Student: What surface does this binder cover?

Tutor: A mostly helical patch, bordered by loops, on protein-L-isoaspartate O-methyltransferase from Hyphomicrobiales. The structures and binding outcomes we discuss are all computed predictions, not measurements.

Student: The target sequence is MTDLLAPQPHEAVLEIGTGLGYQAAILAELAGQVWSVEIIEEFASHAGALLQGLGTSNVGIRVGDGSRGWPEHAPFDKILVTVAAERTPPALLEQLKPGGRLVLPVGSEEVQLLAVIDKDAAGQLKTRKLIPVRFSRLETVT
The starting minibinder, of 66 residues, is QYNYTRYELDQMEELAYRLIEKKARAGRGSPEIDRTFRAFRRAKRRGDAPRAVSLVQRVLELLMAQ

A model of the two together, with the target as the first chain:
């Protein structure tokens, strides 16, 4: 997923689904800033402790509903989603910069494809569905 | 405790590899870290998932202690 996302050193990256923080730590080595959203507070706390132990200073973590992105820090050059959604959350598409890339698993809990969505300079979206994957479901607050 | 998903184990491996390479480039390589990472890779190849998780966690702990 990181290779497909292709984060660059000056870029701001949004991660949806912080989990235990290992992916955020990898992104922090590759990008200028990482903003990560996790709905499970205990996971966000673990991720925070991991990042502190590693001396990582360019990651912000928020406990909350990842389907709404993180508007206060939007827009983002790259968005990585590590939880599956039946469809791409509209807020994430809105928060993606022109020229940006969103990588996410799309589908049901049982059948998912890894998708890449590119936004061009005019704001038009191009979606490619690549390979079968299986991630945990994106939990939302409705 | 073996509750890590395959995805999380792969991310722990990638993180450990990147941090080991970063330290080696800075001239701060560690034979203990290198040996432990090799043991992790062997356990992973054998499919010994509990041991692989334990070893890569140990690699990350050693990296954080430096």
């Amino acid at each position: 997923m990181t290779d497909l996302l292709a984060p660059q050193p000056h870029e701001a990256v949004l991660e949806i689904g912080t989990g235990l923080g290992y992916q955020a730590a990898i992104l922090a080595e590759l990008a200028g800033q990482v903003w990560s959203v996790e709905i499970i507070e205990e996971f966000a706390s673990h991720a925070g402790a991991l990042l502190q132990g590693l001396g990582t200073s360019n990651v912000g973590i928020r406990v909350g509903d990842g389907s709404r992105g993180w508007p206060e820090h939007a827009p983002f050059d790259k968005i990585l989603v590590t939880v599956a959604a039946e469809r791409t959350p509209p807020a994430l598409l809105e928060q993606l910069k022109p020229g940006g890339r969103l990588v996410l698993p799309v589908g049901s809990e049982e059948v998912q494809l890894l998708a890449v969505i590119d936004k061009d300079a005019a704001g038009q979206l191009k979606t490619r569905k690549l390979i079968p994957v299986r991630f945990s479901r994106l939990e939302t607050v409705t | 405790q073996y509750n890590y998903t395959r995805y999380e184990l792969d991310q722990m491996e990638e993180l450990a590899y990147r941090l080991i390479e970063k330290k080696a480039r800075a001239g701060r390589g560690s034979p203990e870290i290198d040996r432990t990472f090799r043991a992790f890779r062997r356990a992973k190849r054998r499919g010994d998932a509990p041991r692989a998780v334990s070893l890569v966690q140990r690699v990350l702990e050693l990296l954080m202690a430096q």

Each round mutates the incumbent, the best design so far. Binder R18, in helix 1, rests on target L30. Could R18H weaken the interaction?

Tutor: Yes, it is predicted to. Histidine only grazes L30, perhaps because it lacks arginine's reach.

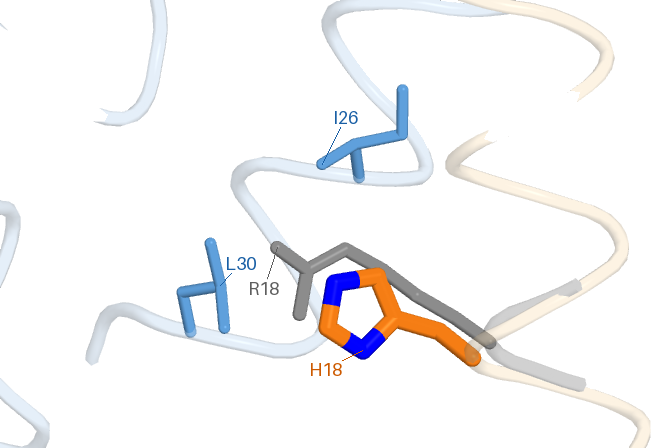
R18H near target I26 and L30, with the old side chain gray, the new one orange and target residues blue. In every panel, a dashed line is a polar contact in that particular model; the description keeps to bonds found in a majority of the models.

Student: Binder E8, in helix 1, brushes target L20. Is the E8Q variant a stronger binder than the incumbent?

Tutor: No, it is modelled as equivalent and is not kept. Glutamine meets target Y22, and the binder's first two residues reach target R134 and F135, without evident benefit.

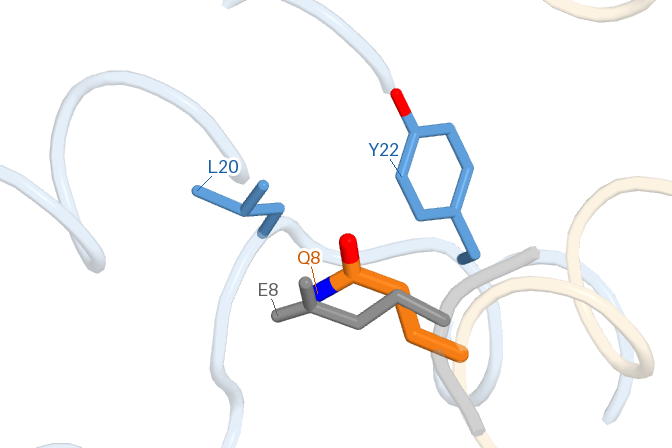
E8Q near target L20 and Y22.

Student: Binder Q11 touches target I26, R18 touches target L30, and A65 has no lasting contact. Do Q11A, R18H and A65S together make the association less stable?

Tutor: No, predicted stability is about the same, so the incumbent stays. Alanine meets target Y22, histidine hydrogen-bonds to target E29, and serine stays free. The other mutations may offset the cost of R18H.

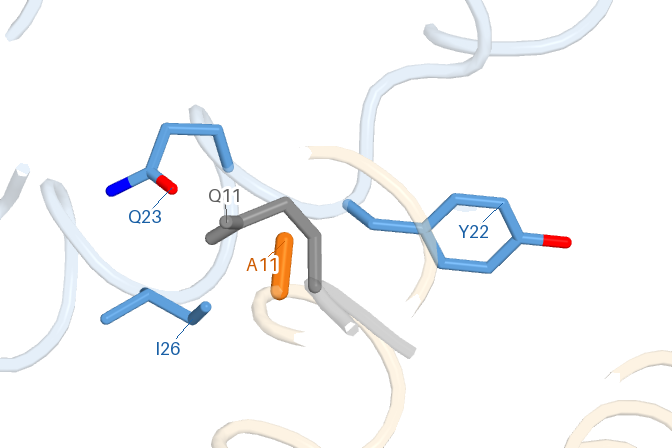
Q11A near target Y22, Q23 and I26.

Student: Does R18A, trimming the side chain that lies on target L30, strengthen the binder's hold?

Tutor: No, predicted binding gets weaker. Alanine keeps no steady contact, probably being too short, and new contacts from binder Y2 and Y7 do not compensate.

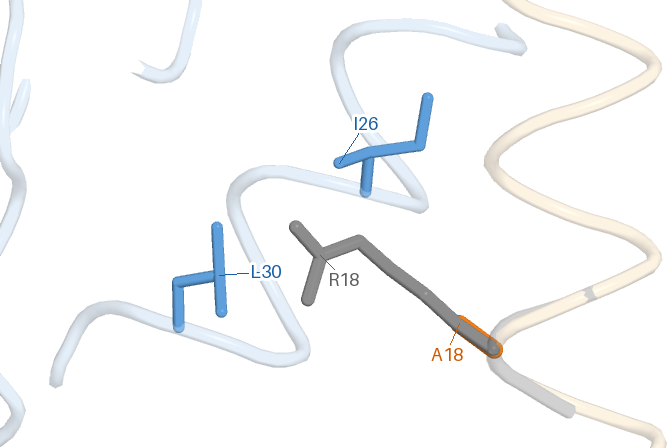
R18A near target I26 and L30.

Student: Could R18I, at that same L30 contact, weaken the interaction?

Tutor: Unlikely; it is expected to strengthen it, and this becomes the incumbent. Isoleucine lies against target E29, where its nonpolar bulk may fit the glutamate's carbon stem.

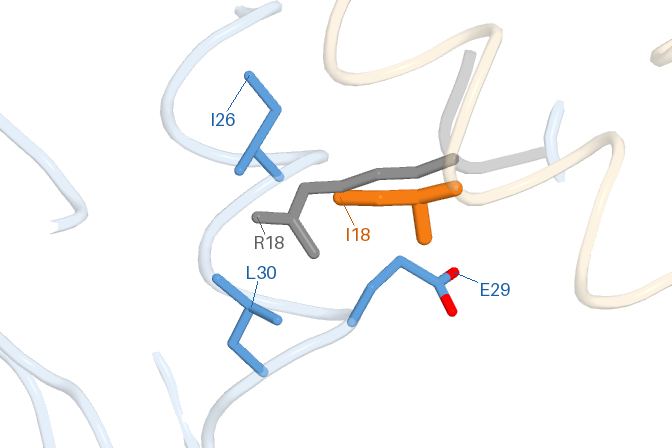
R18I near target I26, E29 and L30.

Student: With binder I18 now against target E29, is the I18V variant a stronger binder?

Tutor: No, it is predicted to be weaker. Valine still touches E29 but, with one carbon fewer, probably fills the space less well.

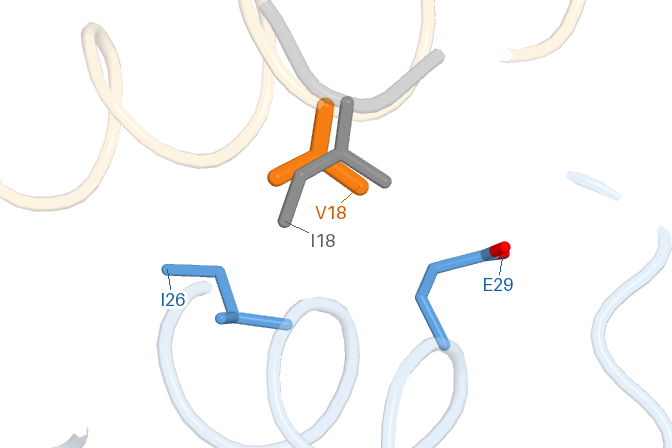
I18V near target I26 and E29.

Student: Binder L63, in helix 3, makes no regular target contact. Does L63Y make the association less stable?

Tutor: Yes, the modelled association is less stable. Tyrosine reaches target L54 and the binder shifts, adding contacts with target Y22 and I26. The ring may displace a better fit.

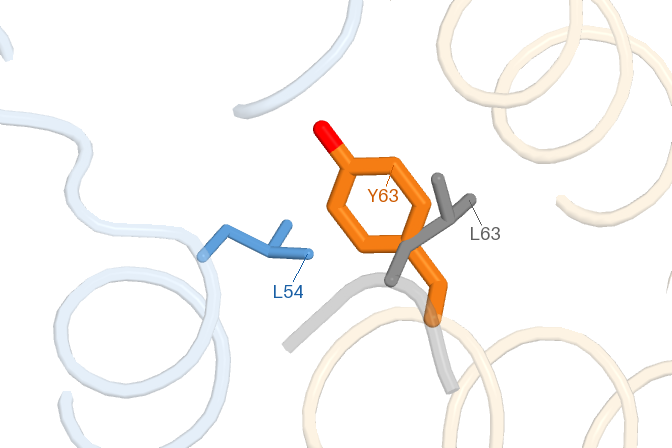
L63Y near target L54.

Student: Binder Y2, in the opening loop, is unengaged, I18 meets target E29, and M64, in helix 3, covers target G53 and L54. Do Y2P, I18R and M64A strengthen the hold?

Tutor: No, computed binding weakens. Proline touches target L20, arginine returns to target L30, and alanine skims G53. Undoing R18I plausibly contributes, though this round cannot separate the three.

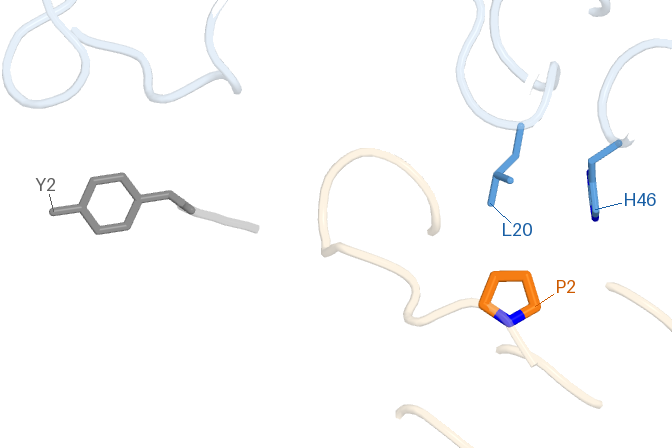
Y2P near target L20 and H46, with the old binder overlaid on the new pose.

Student: Could M64Y alone, over target G53 and L54, weaken the interaction?

Tutor: Yes, that is the prediction. Tyrosine keeps both contacts, but binder Y7 loses its hydrogen bond to target Q23. Accommodating the stiff ring may disturb the interface elsewhere.

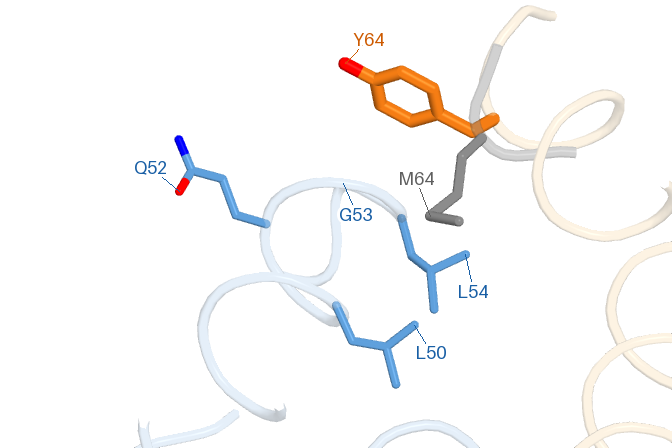
M64Y near target L50, Q52, G53 and L54.

Student: Binder E14 touches target I26, binder K22 forms a salt bridge with target E29, and binder L60 touches target Y22. Is the variant with E14F, K22Q and L60H stronger?

Tutor: No, it is modelled as far weaker. Phenylalanine and histidine keep the same partners, while glutamine only hydrogen-bonds to E29. The lost charge pair is a suspect, but is not isolated here.

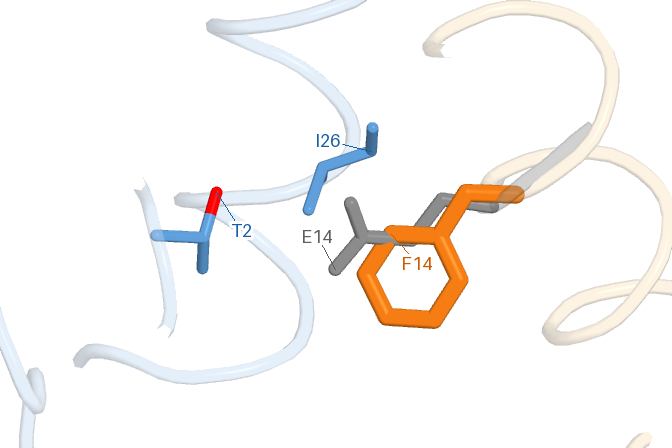
E14F near target T2 and I26.

Student: Does K22Y, replacing only the lysine paired with target E29, make the association less stable?

Tutor: Yes, predicted stability falls sharply. The binder cannot be placed reliably, so its new contacts are unknown. This suggests the salt bridge helps anchor it.

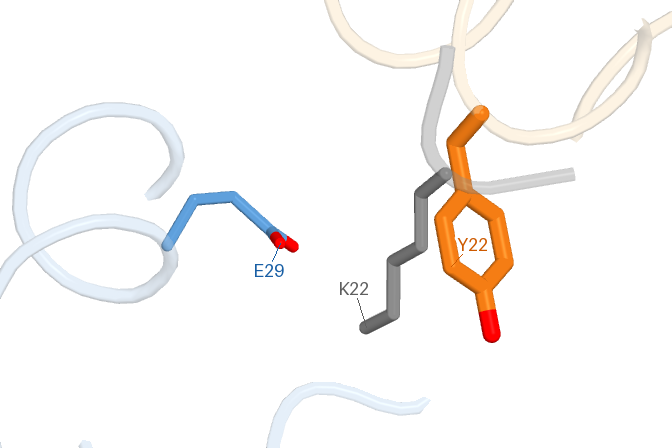
K22Y near target E29.

Student: Binder Q11, in helix 1, leans on target I26. Does Q11L strengthen the hold?

Tutor: Yes, predicted binding strengthens, and Q11L joins R18I in the incumbent. Leucine nestles among target Y22, Q23 and I26, whose ring and carbon chains probably suit it better than a polar amide.

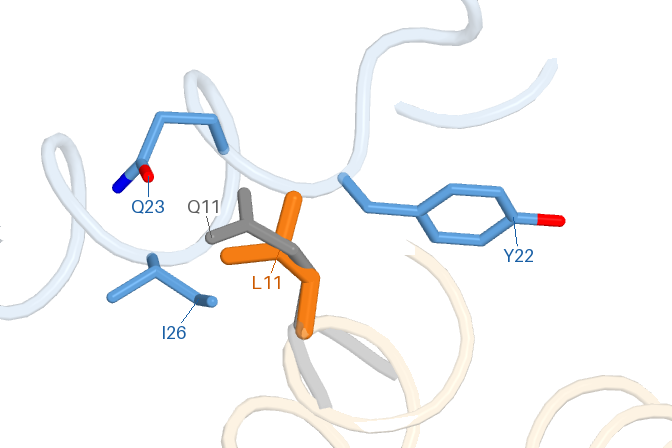
Q11L near target Y22, Q23 and I26.

Student: Could I18H, where the binder leans on target E29, weaken the interaction?

Tutor: Yes, it is expected to weaken it greatly. Histidine finds no steady partner. Its flat, polar ring seems a poor substitute for isoleucine's branched hydrocarbon.

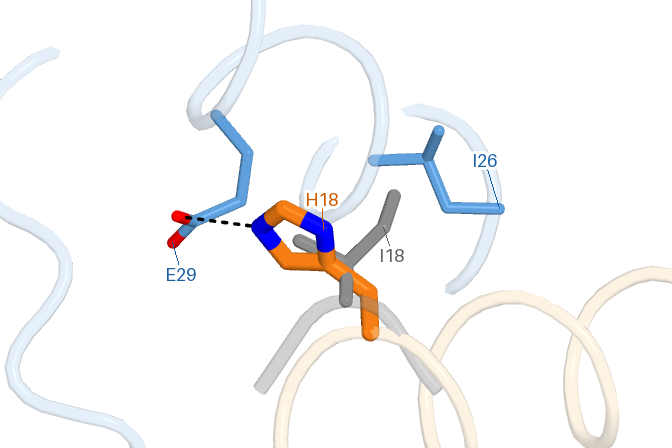
I18H near target I26 and E29.

Student: Binder L60, in helix 3, sits against target Y22. Is the variant with L60H alone stronger?

Tutor: No, it is computed to be equivalent, so leucine stays. Histidine preserves the contact. That points toward E14F or K22Q in the earlier triple mutation, although the incumbent has since changed.

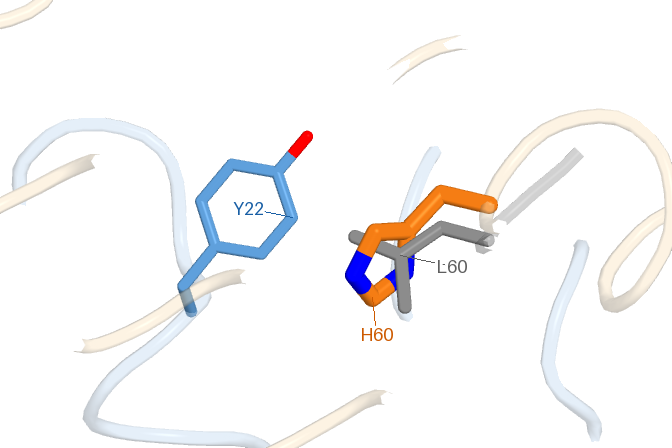
L60H near target Y22.

Student: Binder Y2 now touches target L20, F43 and H46, M12 touches target Y22, and M64 covers target G53 and L54. Do Y2W, M12Q and M64F make the association less stable?

Tutor: Yes, much less stable in the prediction. Tryptophan disengages, glutamine stays on Y22, and phenylalanine meets target L50 and L54. Binder Y4 also loses target L20, and binder L19 loses target E29. A loosened loop may matter, but no single mutation can be blamed.

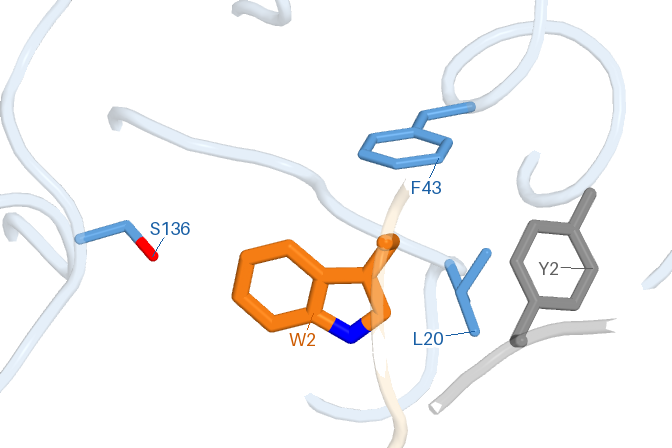
Y2W near target L20, F43 and S136, with the old binder overlaid on the new pose.

Student: Binder N3, in the loop, is unengaged. Binder Y7, in helix 1, hydrogen-bonds to target Q23 and touches target F135, while M64 covers target G53 and L54. Do N3I, Y7R and M64A strengthen the hold?

Tutor: Yes, modelled binding strengthens, and all three enter the incumbent. Isoleucine stays unengaged, arginine lies on F135 without the Q23 bond, and alanine keeps L54. Arginine can pair well with aromatic rings, but these contacts do not explain the gain or show which mutation supplies it.

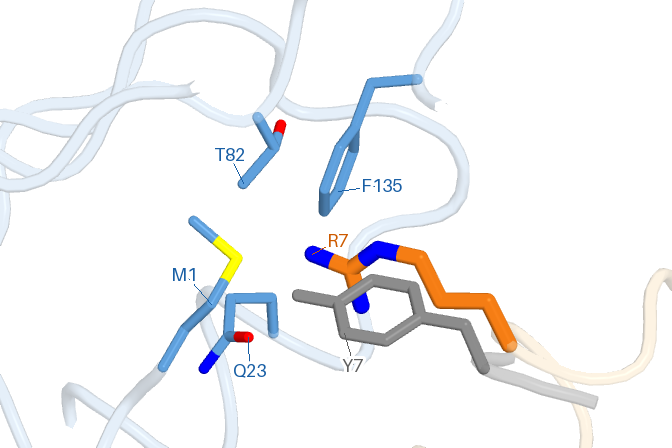
Y7R near target M1, Q23, T82 and F135.

Student: Binder E8 lightly touches target L20 and Y22. Could E8D weaken the interaction?

Tutor: Unlikely; it is predicted to stay similar, and the incumbent stands. Aspartate just brushes L20, so this position probably contributes little.

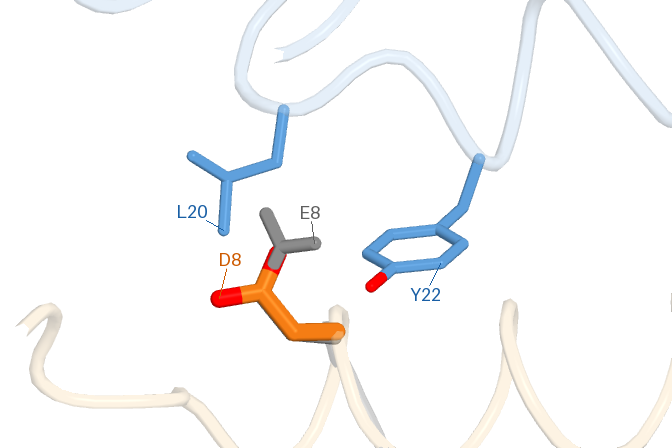
E8D near target L20 and Y22.

Student: Binder L15, in helix 1, rests on target A25 and I26. Is the L15I variant stronger?

Tutor: No, it is predicted to be far weaker. The binder sits differently, with isoleucine on target I26, E29 and L30. Branching nearer the backbone may spoil the fit against A25.

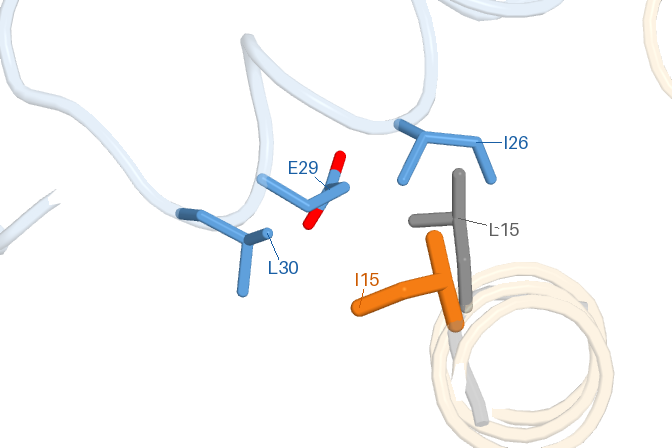
L15I near target I26, E29 and L30, with the old binder overlaid on the new pose.

Student: Which design is best overall?

Tutor: The one carrying N3I, Y7R, Q11L, R18I and M64A. It is predicted to bind far better than the start, with a confidently modelled interface. Its sequence is QYIYTRRELDLMEELAYILIEKKARAGRGSPEIDRTFRAFRRAKRRGDAPRAVSLVQRVLELLAAQ

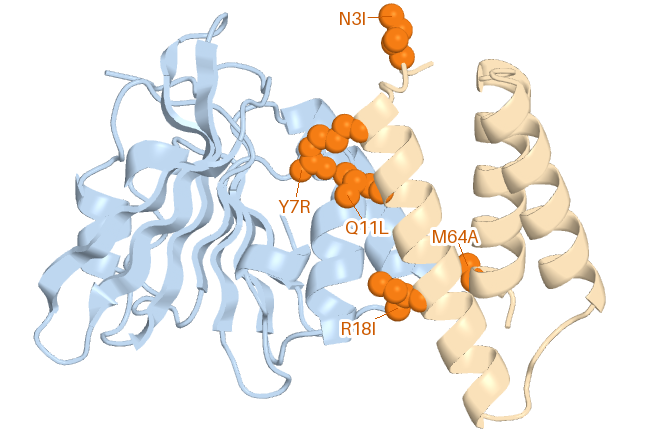
The final complex, with the target pale blue, the binder pale orange and side chains that differ from the start as orange spheres.

Student: What does this target want from a binder?

Tutor: The predictions favor a nonpolar face on helix 1, with L11, L15 and I18 gathered around target I26, and binder K22 paired with target E29. Around that core, binder M12 and L60 cover target Y22, binder Y2 and Y4 cover target L20, binder R7 meets target F135, and binder A64 meets target L54. R7 and A64 are supported only as a package with I3.

Binder positions 8 and 60 tolerate the substitutions tried singly. The predictions argue against replacing K22, putting isoleucine at 15, using smaller or polar residues at 18, and placing tyrosine at 63 or 64.